Sequence swaps in a minibinder against a gamma-glutamylcyclotransferase family protein

The target is a gamma-glutamylcyclotransferase family protein from Pseudomonadota.

Target sequence: MHKVFVFGTLKEGFPNFKTNKGIRYRGDFKTKERYPLYLVGERFSPWLVLQSGEGYPVKGQVFEVSDNVLAEMDALERITAVDGYRKVSVPVICLESGDEINVLAYGKPPEMLQSVEVMQELAGEYGLEHAALYRSRSAT

Starting binder sequence: SIRREYERALAELREELPAVAAAVAEVSEQYVRRRPGDAERYYRLMRDTAINILDGLAGRDPGGDAALSFN

All structures and all effects of sequence changes described here are computed predictions, not measurements.

1. Could you tell me whether A23V, in the binder's second helix, is likely to hurt the interaction with the target? Result: No, it is predicted to help greatly. The starting binder cannot be placed reliably on the target, whereas the variant settles with V23 against target E129, H130 and L133. Valine's extra methyl groups probably fill space that alanine cannot reach. This variant becomes the best design so far.

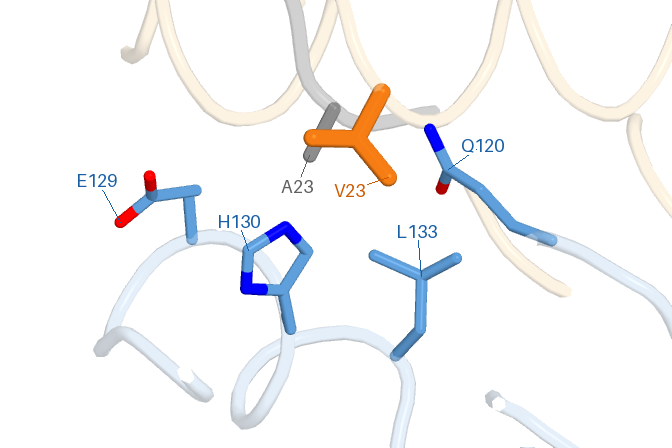
The binder's A23V swap, with the old side chain in gray, the new one in orange, and target Q120, E129, H130 and L133 in blue. Here and below, any dashes link polar atoms that lie close in one sampled model; a bond that most other predictions lack is treated as absent in the text.

2. May I ask whether T49Y, in the binder's third helix, is bad news for binding? Result: Yes, the prediction is very bad news. Binder T49 rests against target L133 and hydrogen-bonds to target R135, but with tyrosine there the binder has no dependable position. The ring is probably too large for a site that accommodates threonine. T49 stays.

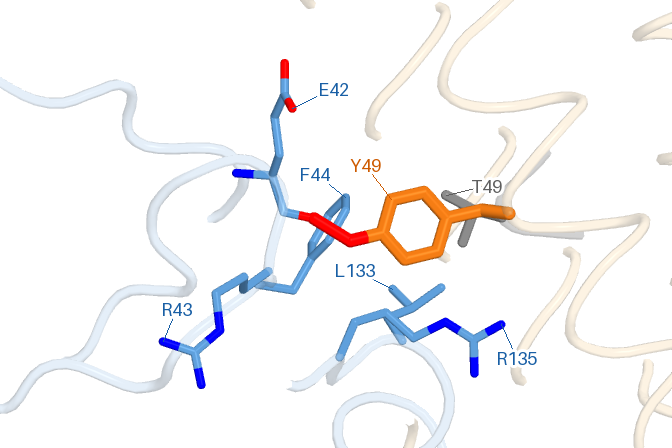
The binder's T49Y swap, with target E42, R43, F44, L133 and R135.

3. With V27I in its second helix and G56R in its third, is the binder stronger or weaker than the best design so far? Result: Stronger, as modelled. Binder I27 keeps valine's contacts with target M119 and Q120 and also reaches target F44. Binder R56 hydrogen-bonds to the backbone of target A132, where glycine had no lasting contact. In the binder's tail, F70 gains target E77 and the N71 backbone bonds to target R43 and R137, while binder R34 loses a hydrogen bond to the backbone of target V118. Fuller nonpolar packing or a helix steadied by replacing glycine could explain the gain, but this trial cannot separate them. Both swaps are carried forward.

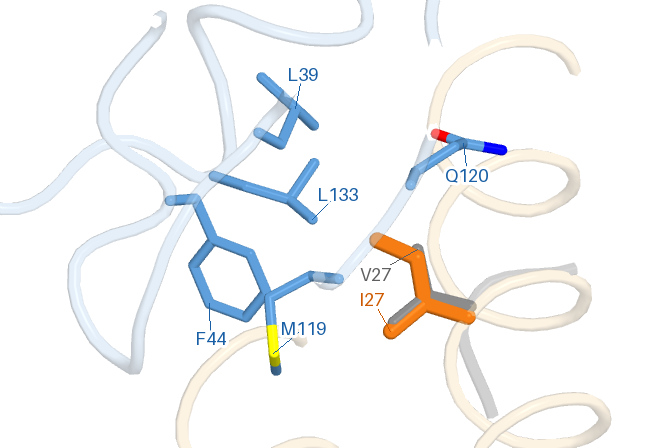
The binder's V27I swap, with target L39, F44, M119, Q120 and L133.

4. True or false: with Y31S in its second helix, the binder no longer binds as well as the best design so far? Result: False; it is predicted to bind better. Binder Y31 lies against target M119, which serine only grazes, and binder Y42 now meets that methionine. Removing the ring may let neighbouring side chains fit more comfortably, though the contacts do not establish the cause. Y31S is kept.

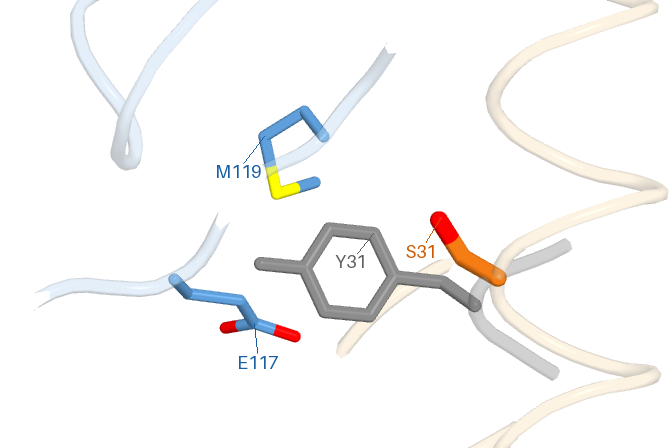
The binder's Y31S swap, with target E117 and M119.

5. Does R56M, in the binder's third helix, raise, lower or preserve binding? Result: It preserves predicted binding. Methionine gives up arginine's hydrogen bond to target A132 and merely brushes that residue. Binder F70 trades target E77 for N16, and the backbone of binder N71 bonds to target Y85. The arginine's hydrogen bond appears dispensable, but with no gain, R56 stays.

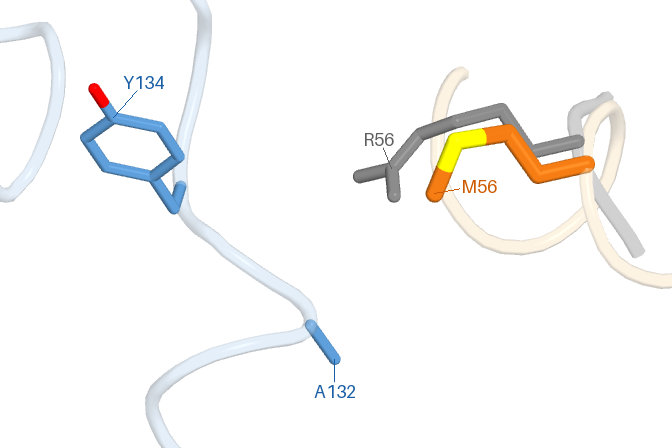
The binder's R56M swap, with target A132 and Y134.

6. Is my colleague right that R41A in the binder's third helix, together with F70L in its tail, gives poorer binding than the best design so far? Result: No, computed binding is comparable. Alanine loses the salt bridges to target E42 and E117, and leucine fails to maintain phenylalanine's contacts with target L10, L76 and E77. Both sets of contacts may contribute less than their appearance suggests. Neither swap is kept.

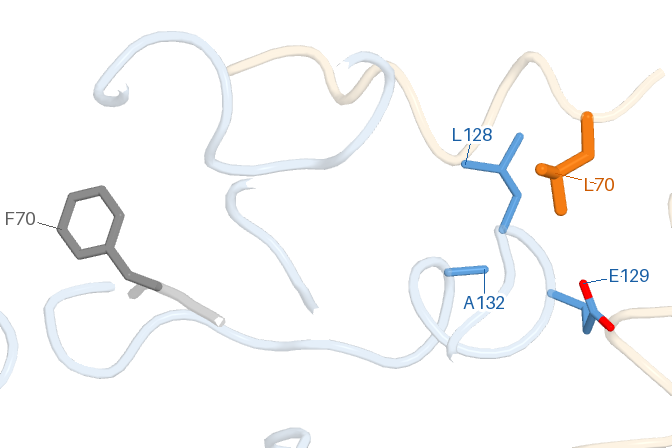
The binder's F70L swap, with the old binder overlaid on the new pose and target L128, E129 and A132 drawn.

7. Is A66Q, in the binder's tail, likely to hurt the interaction? Result: No, it is expected to stay about the same. Alanine skims target S136, and glutamine skims both target S136 and N16, while binder R34 gains a salt bridge with target E117. Such glancing contacts from a loop probably add little. A66 stays.

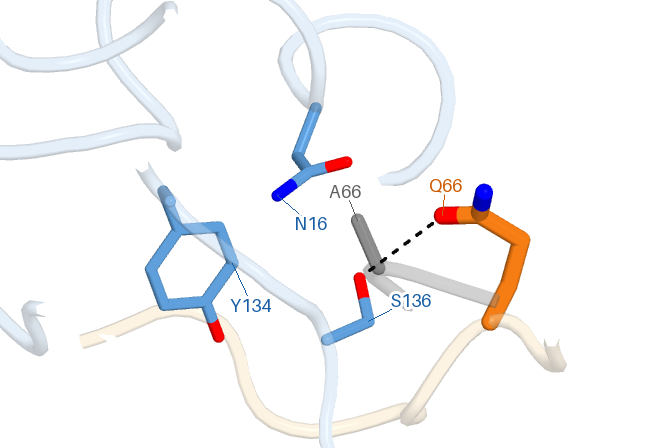
The binder's A66Q swap, with target N16, Y134 and S136.

8. Is N71Y, at the tip of the binder's tail, bad news for binding? Result: No, the prediction is neither good nor bad. Asparagine sits against target F7, while tyrosine finds no consistent partner, and binder F70 lets go of target L10, L76 and E77. That these contacts vanish without a clear cost suggests that the helices do most of the holding. The swap is set aside.

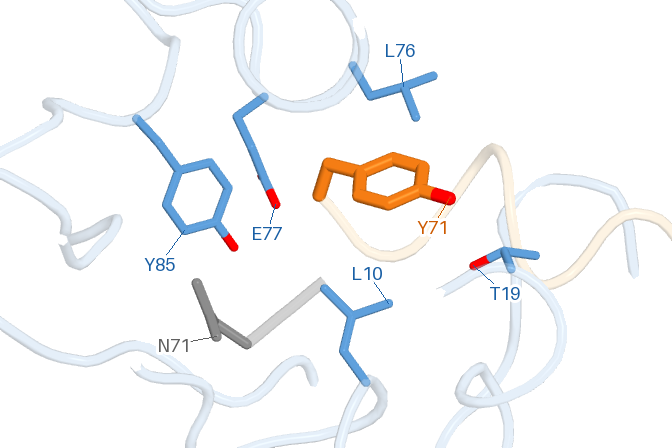
The binder's N71Y swap, with the old binder overlaid on the new pose and target L10, T19, L76, E77 and Y85 drawn.

9. Which better describes the binder with L45M in its third helix: stronger than the best design so far, or weaker? Result: Neither; it is modelled as equivalent. Leucine contacts target E42 and F44, whereas methionine contacts target E42 and M119. Binder R41 loses its salt bridge with target E42, and binder F70 loses target L10 and E77. One nonpolar contact plausibly stands in for another. L45 stays.

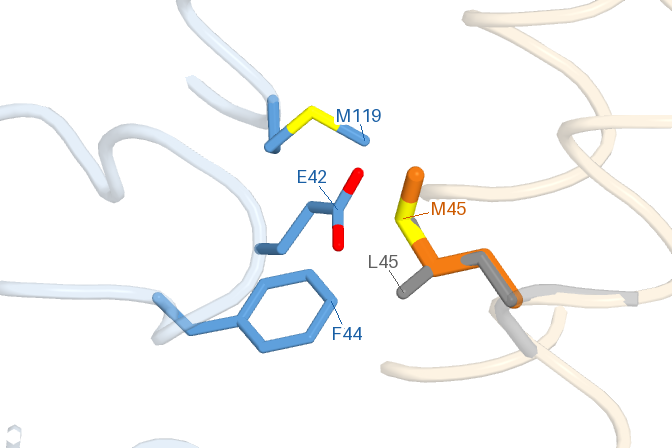
The binder's L45M swap, with target E42, F44 and M119.

10. True or false: with N71Q in its tail, the binder falls short of the best design so far? Result: False; it is predicted to bind about as well. The longer amide keeps the contact with target F7 and extends to target G8 and L10. Touching more of the target brings no clear benefit, perhaps because the chain end is mobile. N71 stays.

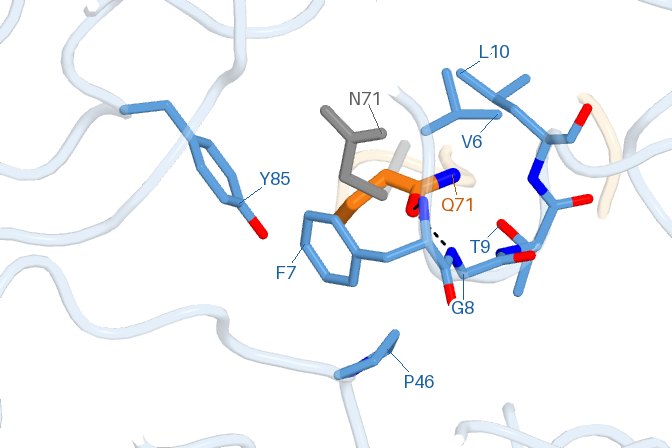
The binder's N71Q swap, with target residues including F7, G8, T9 and L10.

11. Do I27W in the binder's second helix and S69D in its tail together raise, lower or preserve binding? Result: They lower predicted binding sharply. Tryptophan retains target F44 and M119 but loses Q120. Binder V23 and V24 both come away from target L133, and binder E26 loses its hydrogen bond to target Q120. In the tail, D69 replaces serine's backbone hydrogen bond to target T9 with one to target Y134 and forms salt bridges with target R43 and R137, but it also nears the like charge of target E77. Binder F70 gains target N16. The bulky ring may pry the second helix away, and charge repulsion may add to the cost, but neither swap is tested alone. Both are dropped.

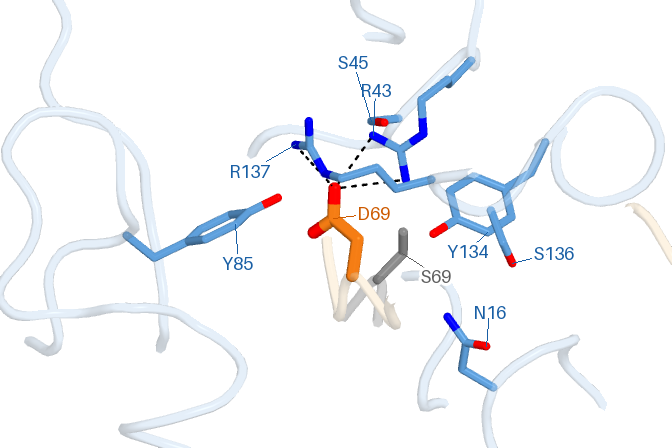
The binder's S69D swap, with target residues including N16, R43, Y134 and R137.

12. Is it true, as my colleague thinks, that the binder with L45I in its third helix and F70L in its tail binds more poorly than the best design so far? Result: No, the two are predicted to bind comparably. Isoleucine keeps target E42 but loses F44, and binder L70 again leaves target L10, L76 and E77 unengaged. Position 45 seems to accept several nonpolar side chains of similar size. Neither swap is carried forward.

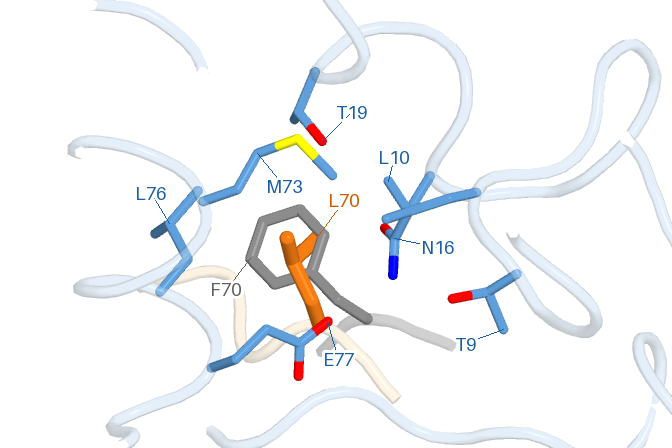
The binder's F70L swap, with target residues including L10, N16, L76 and E77.

13. Would V23L, in the binder's second helix, be likely to hurt the interaction? Result: No, the modelled interaction stays about the same. Leucine meets target E129, H130 and L133 just as valine does, although binder V24 loses touch with target L133. The site appears to have room for a somewhat larger aliphatic group without rewarding it. V23 stays.

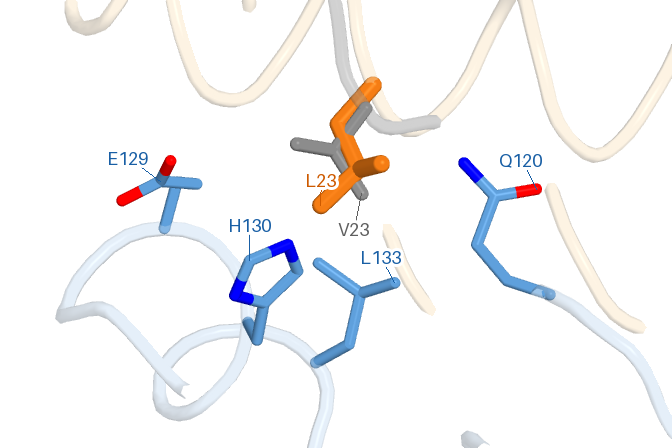
The binder's V23L swap, with target Q120, E129, H130 and L133.

14. May I ask whether R35K, in the loop between the binder's second and third helices, is bad news? Result: No, it is neutral for predicted binding. Either side chain makes only faint contact with target E117, and binder F70 loses target E77. Keeping the positive charge at a peripheral position probably disturbs little. R35 stays.

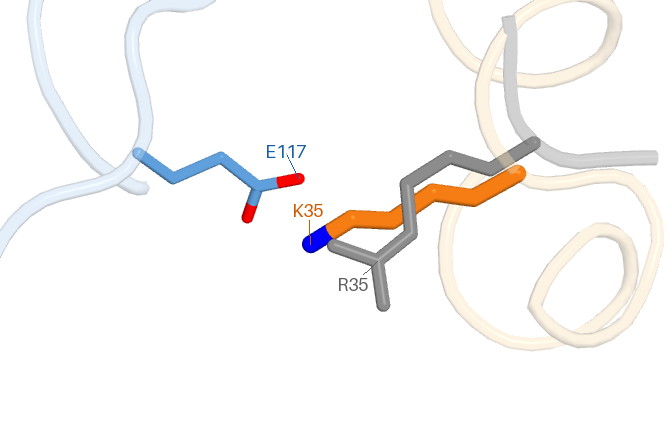
The binder's R35K swap, with target E117.

15. Is the binder with N71L in its tail stronger or weaker than the best design so far? Result: Neither; computed binding is about equal. Leucine gives up the contact with target F7, and the binder shifts on the target. Binder F70 moves from target L10, L76 and E77 to target L128, while binder R34 pairs with target E117. The tail seems to have several similarly acceptable placements. The swap is not kept.

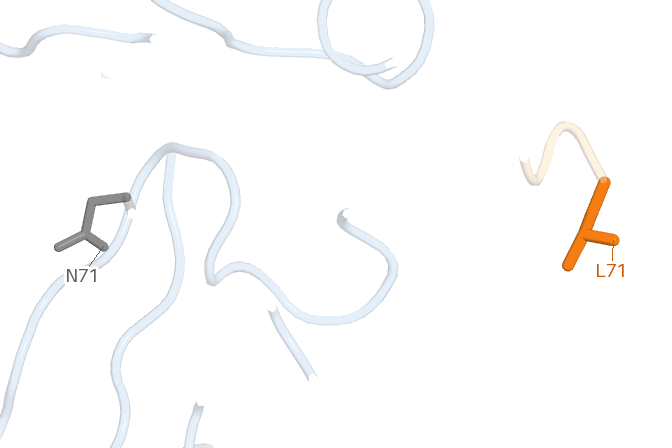
The binder's N71L swap, with the old binder overlaid on the new pose and no target residue near enough to draw.

16. True or false: with Y42A in its third helix, the binder binds less well than the best design so far? Result: False; it is expected to bind about as well. Alanine loses tyrosine's hydrogen bond to target E117 and its packing against target E117 and M119. A new salt bridge from binder R34 to target E117 may compensate, or the ring may simply matter little. This casts doubt on Y42 as the source of the gain from Y31S. Y42 stays.

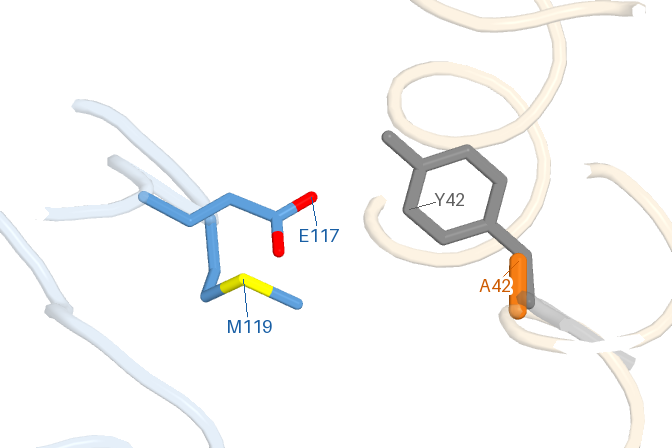
The binder's Y42A swap, with target E117 and M119.

17. Do R56V in the binder's third helix and F70E in its tail raise, lower or preserve binding? Result: They preserve it, according to the prediction. Valine loses the hydrogen bond to target A132. Glutamate leaves target L10, L76 and E77 for salt bridges with target R43 and R137, contacts with target S45 and Y134, and a backbone hydrogen bond to target Y85. Binder L68 also meets target R137. The new charge pairs may only repay the lost contacts and the cost of shedding water. Neither swap is kept.

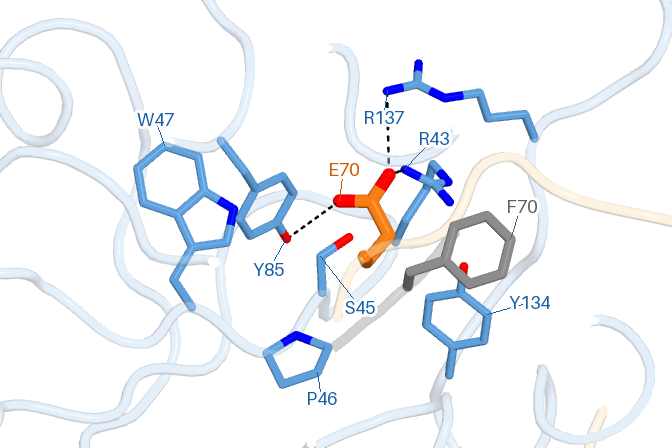
The binder's F70E swap, with target residues including R43, S45, Y85, Y134 and R137.

The best design overall comes from trial 4 and carries A23V, V27I, Y31S and G56R. It is predicted to bind far better than the start, and its interface is modelled with confidence.

Final binder sequence: SIRREYERALAELREELPAVAAVVAEISEQSVRRRPGDAERYYRLMRDTAINILDRLAGRDPGGDAALSFN

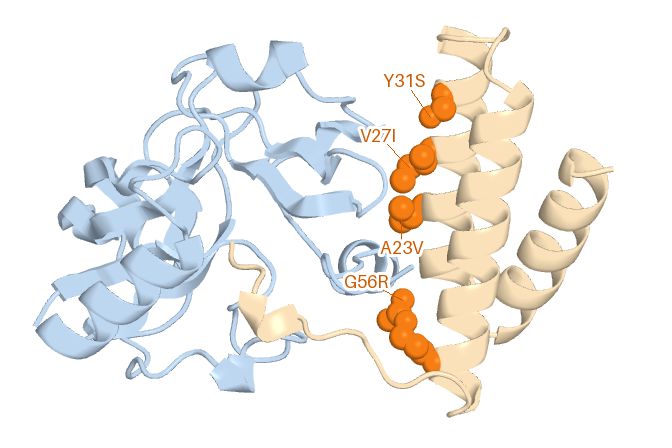
The whole final complex, with the target in pale blue, the binder in pale orange and the side chains that differ from the start as orange spheres.

What does this target want from a binder? The predictions favor two helices presenting modest, mostly nonpolar side chains to two patches. At the patch formed by target E129, H130, A132 and L133, the binder offers V20, V23, V24, T49 and I53. Position 23 gives the clearest lesson: valine does far better than alanine, and leucine serves about as well as valine. At the patch formed by target F44, M119 and Q120, the binder offers I27, L45 and M46, with a hydrogen bond from E26. Serine is favored over tyrosine at binder position 31, and position 45 tolerates leucine, methionine or isoleucine. Isoleucine at 27 and arginine at 56 are favored as a pair, although methionine or valine can stand in at 56.

The predictions disfavor tyrosine at binder position 49 and the combination of tryptophan at 27 with aspartate at 69, which suggests keeping large rings out of the closely fitted helix positions. They are largely indifferent to the swaps tried at binder positions 35, 41, 42, 66, 70 and 71, where contacts come and go with little change in predicted binding.